Designing an antibody against an archaeal HEAT repeat protein

The target is a HEAT repeat domain-containing protein from Euryarchaeota. Its binding site is mostly helical and mixes nonpolar and charged side chains.

Target sequence: MNGMLEESTGGNEQERWKAVSEMRRLGPQAVDYLIINLWDHDKMVRMAAVDALGSIGDPRAYEHLVSLIEDPDHDIRFACVNALGNLGDERATGPLKKACRDKNGYVRTIAAEILEKMLSAKKDSS

Starting antibody Fv: VH: EVQLLESGGRLVQPGGSLTLSCAASGFTFSKSVMSWLRQAPGKGLEWVSGILRSGTITYYAASVKGRFTISRDNSKNTLYLQMNSLTADDTAVYYCAKEALWLIDDDEESYWGQGTLVTVSS VL: DIQMTQSPSTLSASVGDRVNITCRASQSIEDNLAWYQQKPGKAPKFLMYKASTRATGVPSRFSGSGSGTEFTLTISSLQPDDFATYYCQHREVDTNTFGQGTKVEIK

The two are predicted to dock like this:
Amino acid sequence: MNGMLEESTGGNEQERWKAVSEMRRLGPQAVDYLIINLWDHDKMVRMAAVDALGSIGDPRAYEHLVSLIEDPDHDIRFACVNALGNLGDERATGPLKKACRDKNGYVRTIAAEILEKMLSAKKDSS
Amino acid sequence: EVQLLESGGRLVQPGGSLTLSCAASGFTFSKSVMSWLRQAPGKGLEWVSGILRSGTITYYAASVKGRFTISRDNSKNTLYLQMNSLTADDTAVYYCAKEALWLIDDDEESYWGQGTLVTVSS
Amino acid sequence: DIQMTQSPSTLSASVGDRVNITCRASQSIEDNLAWYQQKPGKAPKFLMYKASTRATGVPSRFSGSGSGTEFTLTISSLQPDDFATYYCQHREVDTNTFGQGTKVEIK
Repeated sequence: MNGMLEESTGGNEQERWKAVSEMRRLGPQAVDYLIINLWDHDKMVRMAAVDALGSIGDPRAYEHLVSLIEDPDHDIRFACVNALGNLGDERATGPLKKACRDKNGYVRTIAAEILEKMLSAKKDSS
Repeated sequence: EVQLLESGGRLVQPGGSLTLSCAASGFTFSKSVMSWLRQAPGKGLEWVSGILRSGTITYYAASVKGRFTISRDNSKNTLYLQMNSLTADDTAVYYCAKEALWLIDDDEESYWGQGTLVTVSS
Repeated sequence: DIQMTQSPSTLSASVGDRVNITCRASQSIEDNLAWYQQKPGKAPKFLMYKASTRATGVPSRFSGSGSGTEFTLTISSLQPDDFATYYCQHREVDTNTFGQGTKVEIK
């Protein structure tokens, strides 16, 4: 773990985002480190952290991912919406409804699809 | 290799109906957004309709809304376009397209078929 | 509705020339712009996306620039294979509009 963390902070930009993406294999243990990488200056590192947090599925990521729904970069907003869908946290319904009205068509269409899936799952399991 | 093959284009009378099909291979069809586009003879390109991965969310150009229905059968890797109340303005080559969804390390390119000709004429 | 306007409608050029094709959006579309190349009787070929990213297999003589409302496709040294019609597209999943096309002809 410590060696992977040092690599994620020390390599060139392409290597750093790959190291960040690989941290998802550590599961919940990586969550706090991945949350730090949500604020990296490199967009690819930020997107890799978002994707990894969604894949891990730890609820600690929820509030941080929700905050990125309003990121000025539409690629980050898209990645965030996709990760919230992977988390499956029912609290995301409101944020996802807002993302359905995003100025970017990729963001609003992925949000609509994820919201539909989440609402269907609520009906089936509640 | 992405392959898209449109079929079903033919001569139809005004007011008639027609269903186009698009057979897809070389990619995971159920994970892709699909669309129809068209080009009238000697004219430019026009987007017609789009459909999201599950098939439950659809979009239409204003010129075809209410007359055309896009659908998909993910078990058959096939996209459909049901066209009703056809007019001469619907005469075109119709293209099936695989649209990109942005994902990290994923393919963001659009892929088009070779087209099928629909002619609406008396 | 967002409208896409290309200029010029027709462009005459010689092999080796630098060619610029302009596309204007009626309102900001950020970087949601694609370019296509089409030869007579063929389906359009996907050329560029996100305004400046070349599609797989597209030669480096093709480049794109711009964001917001003004976009340019540049061919740095025109080759015989490049005589075709070029279309820009406002490309967002639920909304799509093409420019009217620019025909690049041999001079």

Antibody residues are marked HC (heavy chain) or LC (light chain) and numbered sequentially along each chain; unmarked residues are the target's. All structures and outcomes here come from computation, not experiment.

Initially, CDR-H2 lies along Thr109, Glu113 and Glu116, CDR-H3 covers Met47 and Phe78, and CDR-L3 meets Gly105, Tyr106 and Arg108. Each variant is built on and compared with the best design so far, and its mutations carry forward only if it ranks higher.

Problem: What happens with HC A100S in CDR-H3 and LC T95G in CDR-L3?

Solution: The variant ranks lower. HC Ser100 only brushes Tyr106, as alanine does, while LC Gly95 loses a faint contact with Arg108. The backbone hydrogen bond from LC Arg91 to Tyr106 also disappears, perhaps because glycine loosens the loop.

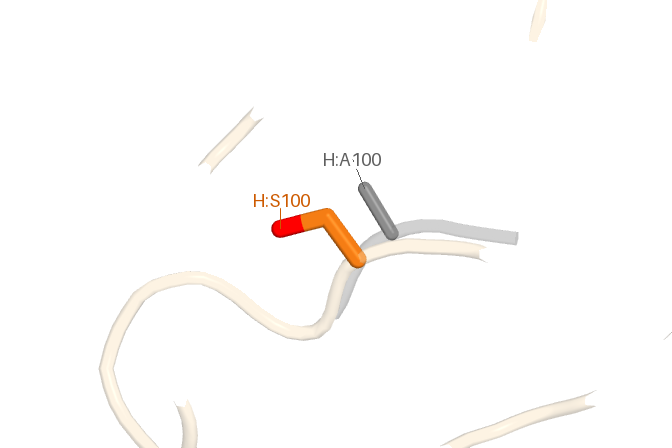
HC A100S has no target residue close enough to draw; close-ups show old side chains gray, new ones orange and target residues blue. In every panel, a dashed line is a polar contact in that particular model; only those that persist from model to model count as bonds in the text.

Problem: How do HC W102Y in CDR-H3 and LC E92D in CDR-L3 fare?

Solution: They rank far lower. HC Trp102 rests against Met47, Asp75 and Phe78, and LC Glu92 hydrogen-bonds to the Gly105 backbone. The smaller replacements may fall short, but no reliable pose emerges to confirm this.

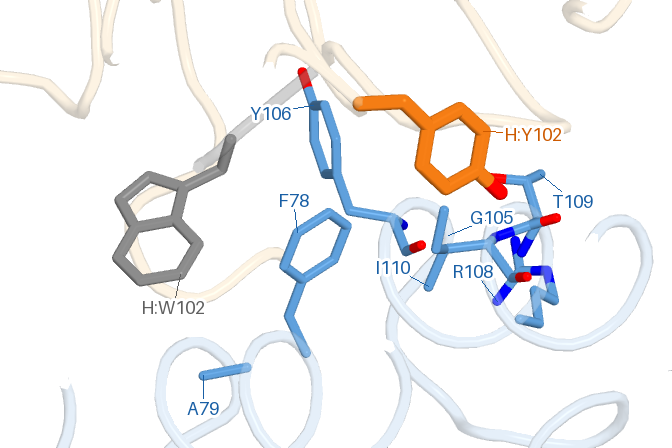
HC W102Y is overlaid on the earlier pose, near Phe78, Tyr106 and Ile110.

Problem: What if CDR-H3 sheds two negative charges through HC D106S and HC D107Y?

Solution: The pair is predicted to stabilize the complex, giving a new best design so far. Neither position steadily touches the target, before or after. Elsewhere, HC Ser54 gains a hydrogen bond to Glu116 and LC Glu30 loses its salt bridge to Lys103. These contacts do not clearly explain the gain.

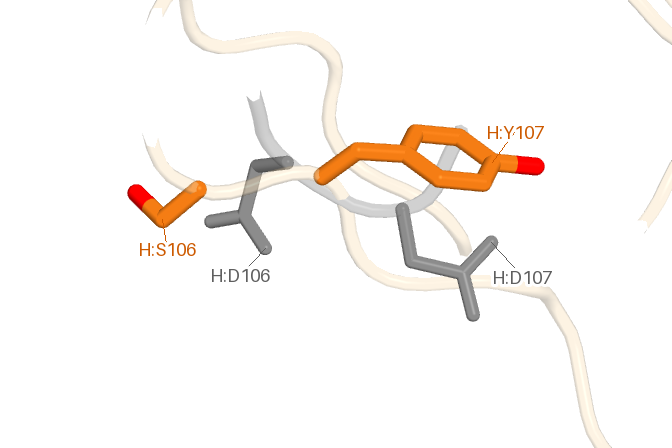
HC D106S and HC D107Y appear with no target residue close enough to draw.

Problem: Where do HC S54K in CDR-H2 and LC E92T lead?

Solution: The design ranks far lower, and its pose is uncertain. The original residues hydrogen-bond to Glu116 and the Gly105 backbone, respectively. A long lysine or a short, branched threonine may not reproduce that geometry.

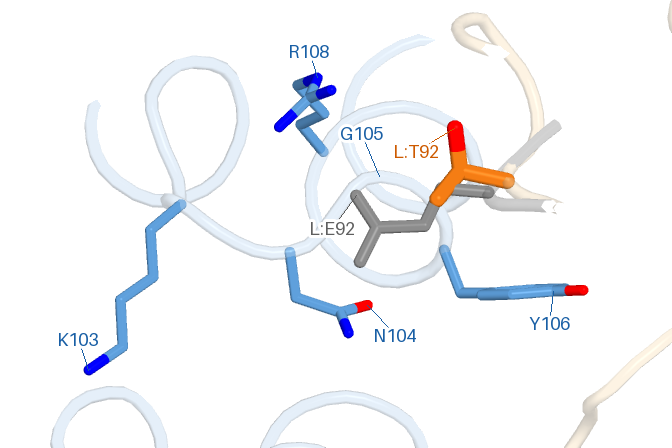
LC E92T is overlaid on the earlier pose, beside Asn104, Gly105 and Tyr106.

Problem: What about LC K50H in CDR-L2 with LC D94T in CDR-L3?

Solution: They are predicted to destabilize the complex greatly. LC Lys50 forms a salt bridge with Asp75, and LC Asp94 with Arg108. Largely neutral replacements would presumably forfeit both, although the variant cannot be placed reliably.

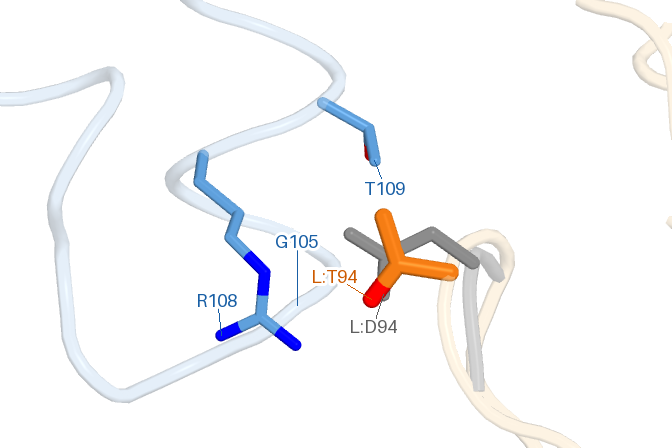
LC D94T is overlaid on the earlier pose, beside Arg108 and Thr109.

Problem: What follows from HC T56S in CDR-H2 and HC A100V?

Solution: The ranking is essentially unchanged. HC Ser56 loses threonine's packing against Glu116 but keeps a hydroxyl and the hydrogen bond. HC Val100 still only grazes Tyr106.

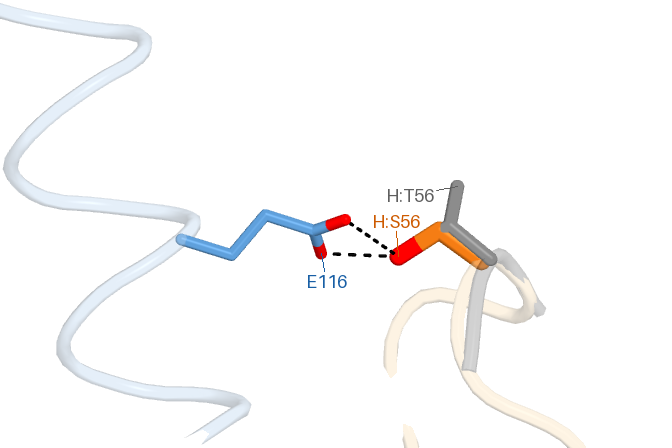
HC T56S is shown with Glu116.

Problem: How does the design respond to HC L52I and HC S54G, both in CDR-H2?

Solution: It ranks lower. HC Ile52 keeps leucine's contact with Glu113 but loses Thr109, and HC Gly54 lacks the hydroxyl that serine offers Glu116. HC Thr56 and HC Tyr59 also lose contacts, suggesting a looser fit along this helix.

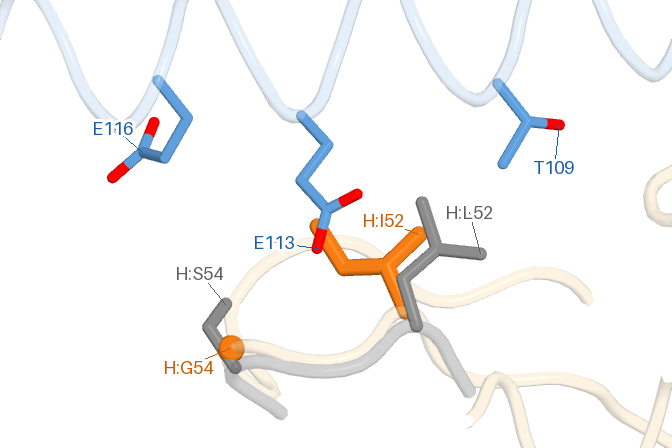
HC L52I and HC S54G appear with Thr109, Glu113 and Glu116.

Problem: What do HC Y59P in CDR-H2 and HC L103Y in CDR-H3 do?

Solution: A large destabilization is predicted, with no dependable pose. Beforehand, HC Tyr59 lies against Thr109 and HC Leu103 against Phe78. Proline may distort the backbone, or the new tyrosine may fit poorly.

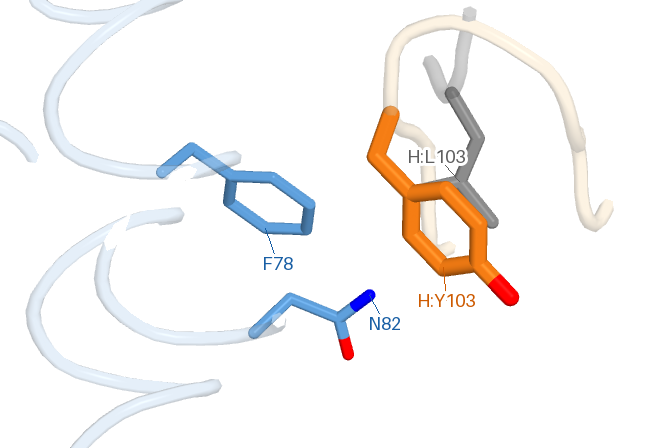
HC L103Y is shown with Phe78 and Asn82.

Problem: And HC L52F combined with HC L103K?

Solution: This variant ranks lower. HC Phe52 adds Ile110 to leucine's contacts, but HC Lys103 leaves Phe78, plausibly because a charged side chain suits that nonpolar spot less well. The pose shifts, and CDR-H2 loses its hydrogen bonds to Glu116.

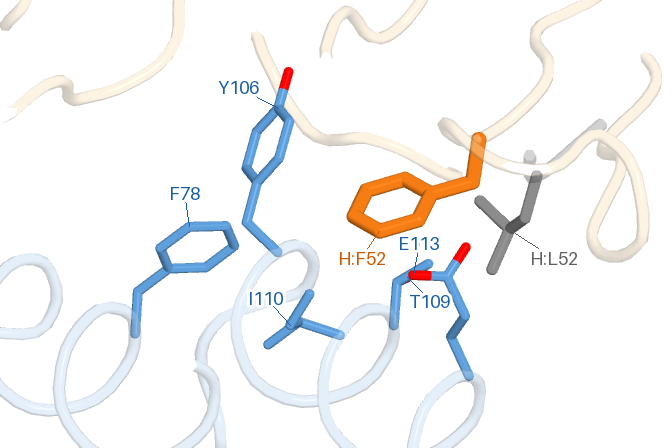
HC L52F appears with Thr109, Ile110 and Glu113.

Problem: What comes of HC L103I with the charge reversal LC E92R?

Solution: The pair ranks far lower and yields no trustworthy pose. Isoleucine's branching may disturb the packing on Phe78, while arginine replaces the Gly105 backbone's partner with a positive charge that Lys103 and Arg108 could repel.

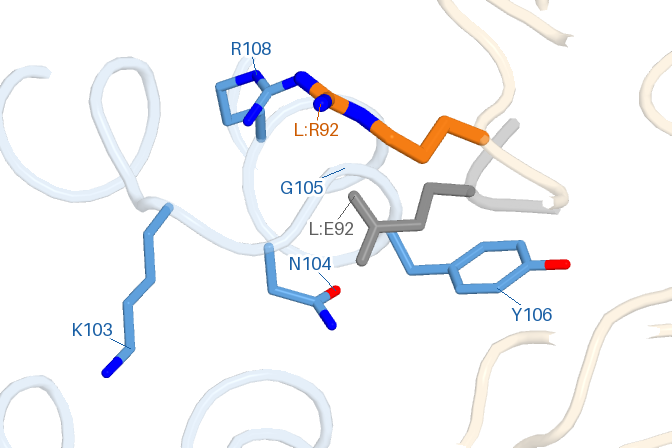
LC E92R is shown with Lys103, Gly105 and Arg108.

Problem: How do HC Y59F and, in CDR-H3, HC I104M compare?

Solution: They rank about level with the best design so far. HC Phe59 still meets Thr109, so the hydroxyl seems dispensable. HC Met104 loses Asp51 but keeps isoleucine's nonpolar contacts with Trp17, Met44, Met47 and Ala48.

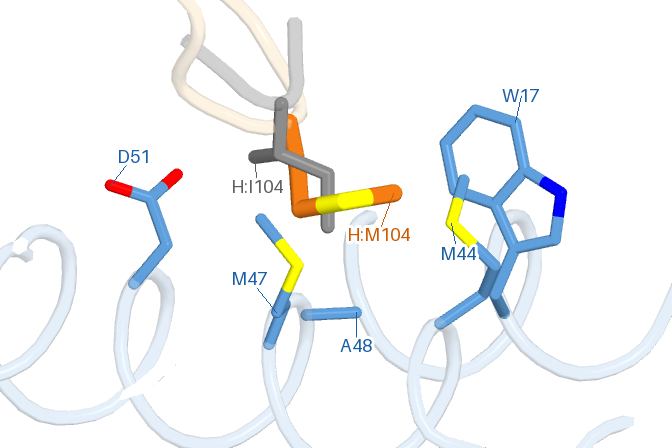
HC I104M appears with Trp17, Met44, Met47 and Ala48.

Problem: What is the effect of HC R53K in CDR-H2 with LC D94Y?

Solution: They are predicted to destabilize the complex severely, leaving the pose unresolved. HC Arg53 holds Glu113 through packing, a salt bridge and a backbone hydrogen bond, which lysine may imitate imperfectly. Tyrosine cannot replace the salt bridge from LC Asp94 to Arg108.

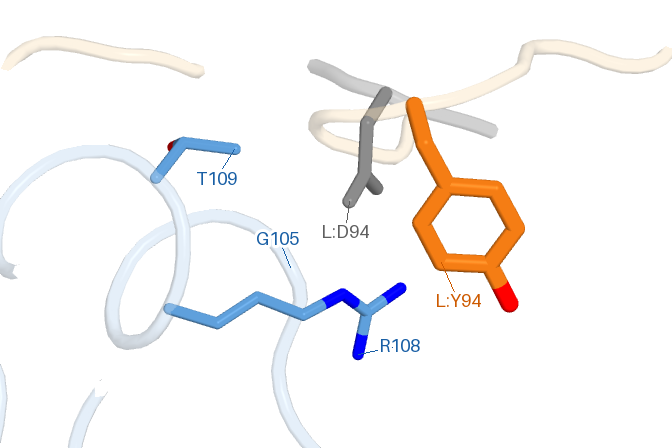
LC D94Y is overlaid on the earlier pose, near Gly105, Arg108 and Thr109.

Problem: What if HC R53F accompanies LC N32Q in CDR-L1?

Solution: The result ranks far lower, without a credible pose. Phenylalanine cannot form arginine's salt bridge with Glu113. LC Asn32 only skims His74, Asn104 and Tyr106, though a longer glutamine might crowd them.

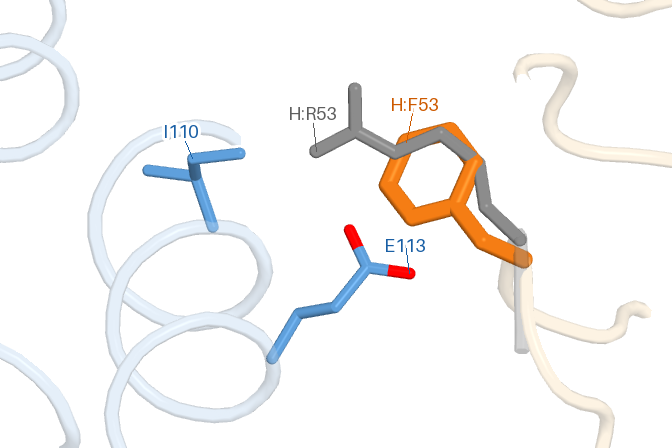
HC R53F is overlaid on the earlier pose, beside Ile110 and Glu113.

Problem: How do HC D105F in CDR-H3 and LC T95Q fare?

Solution: The variant ranks higher and becomes the best design so far. HC Asp105 hydrogen-bonds to Ser21 and pairs with Arg24, but sits near the like-charged Asp51. HC Phe105 instead settles against Trp17, Met44, Met47 and Ala48, while LC Gln95 turns a faint contact with Arg108 into a hydrogen bond. HC Trp102 also gains packing on Phe78, Thr109 and Ile110. Nonpolar burial, relieved repulsion and the new bond may all contribute.

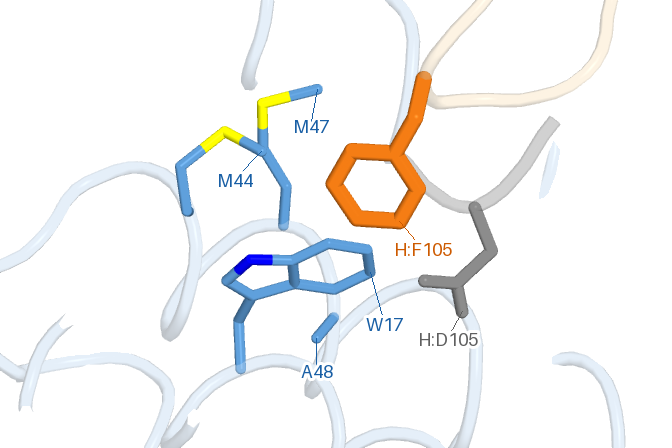
HC D105F appears with Trp17, Met44, Met47 and Ala48, the old binder overlaid on the new pose.

Problem: What happens when CDR-L1 takes LC E30Q and LC N32K?

Solution: The design ranks far lower. LC Gln30 trades a salt bridge with Lys103 for a hydrogen bond to Lys43, and LC Lys32 replaces glancing contacts with a salt bridge to Asp75. The pose shifts and HC Trp102 loses Phe78 and Thr109, which may outweigh the new bonds.

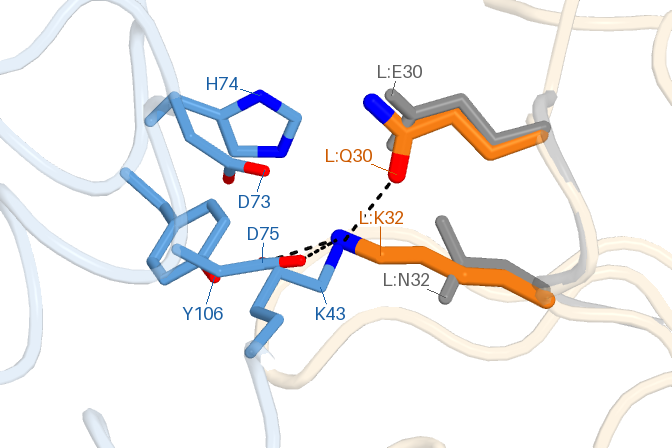
LC E30Q and LC N32K appear with Lys43 and Asp75, the old binder overlaid on the new pose.

Problem: What about HC T56S, now with LC R91S in CDR-L3?

Solution: Predicted stability stays about the same, so neither is kept. HC Ser56 preserves the hydrogen bond to Glu116. LC Ser91 retains the backbone bond to Tyr106, which apparently does not need arginine's side chain.

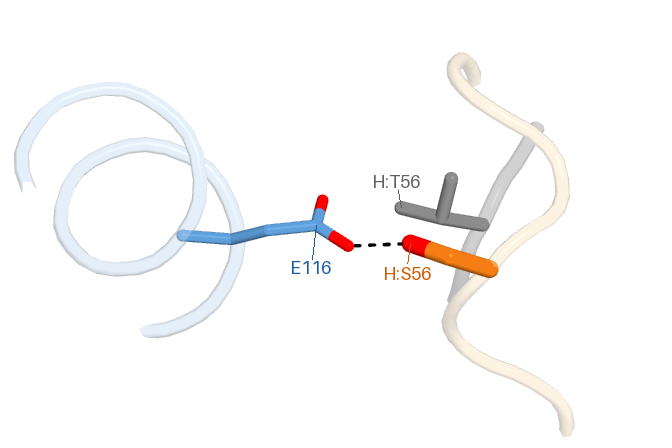
HC T56S is drawn beside Glu116.

Problem: Where do HC I57F in CDR-H2 and HC F105H leave the design?

Solution: It ranks far lower. HC Phe57 keeps isoleucine's contacts with Ala112, Glu113 and Glu116. HC His105 leaves the patch around Met44 to hydrogen-bond with Asp51, and HC Trp102 loses Phe78, Thr109 and Ile110. Lost nonpolar packing is the likely cause, though neither mutation is tested alone.

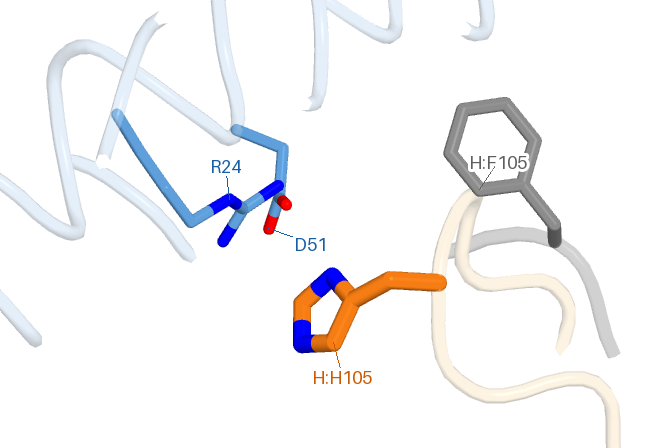
HC F105H appears with Arg24 and Asp51, the old binder overlaid on the new pose.

The best design overall carries HC D105F, HC D106S, HC D107Y and LC T95Q. It ranks far higher than the start, with moderate confidence in its predicted interface.

Final sequence: VH: EVQLLESGGRLVQPGGSLTLSCAASGFTFSKSVMSWLRQAPGKGLEWVSGILRSGTITYYAASVKGRFTISRDNSKNTLYLQMNSLTADDTAVYYCAKEALWLIFSYEESYWGQGTLVTVSS VL: DIQMTQSPSTLSASVGDRVNITCRASQSIEDNLAWYQQKPGKAPKFLMYKASTRATGVPSRFSGSGSGTEFTLTISSLQPDDFATYYCQHREVDQNTFGQGTKVEIK

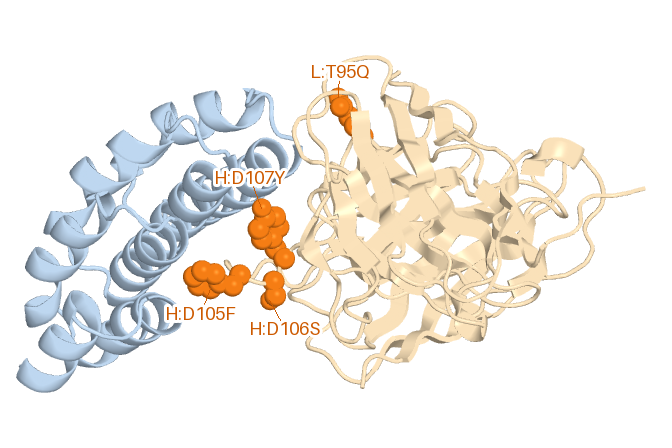
The final complex shows the target pale blue, the binder pale orange and the changed side chains as orange spheres.

What does this target want from a binder? Because the mutations come in pairs, lessons about single positions are inferences. The predictions favor a nonpolar CDR-H3, with HC Phe105 on Trp17, Met44, Met47 and Ala48, and HC Trp102 and HC Ile104 around Phe78. In CDR-H2, they favor HC Leu52 against Thr109, a positive HC Arg53 at Glu113, and small hydroxyl side chains at HC positions 54 and 56. On the light chain, they favor LC Glu92 at the Gly105 backbone, LC Gln95 at Arg108, and complementary charges: LC Glu30 with Lys103, LC Lys50 with Asp75, and LC Asp94 with Arg108. They disfavor removing those charges, replacing LC Glu92, and trading CDR-H3's nonpolar packing for an isolated polar bond.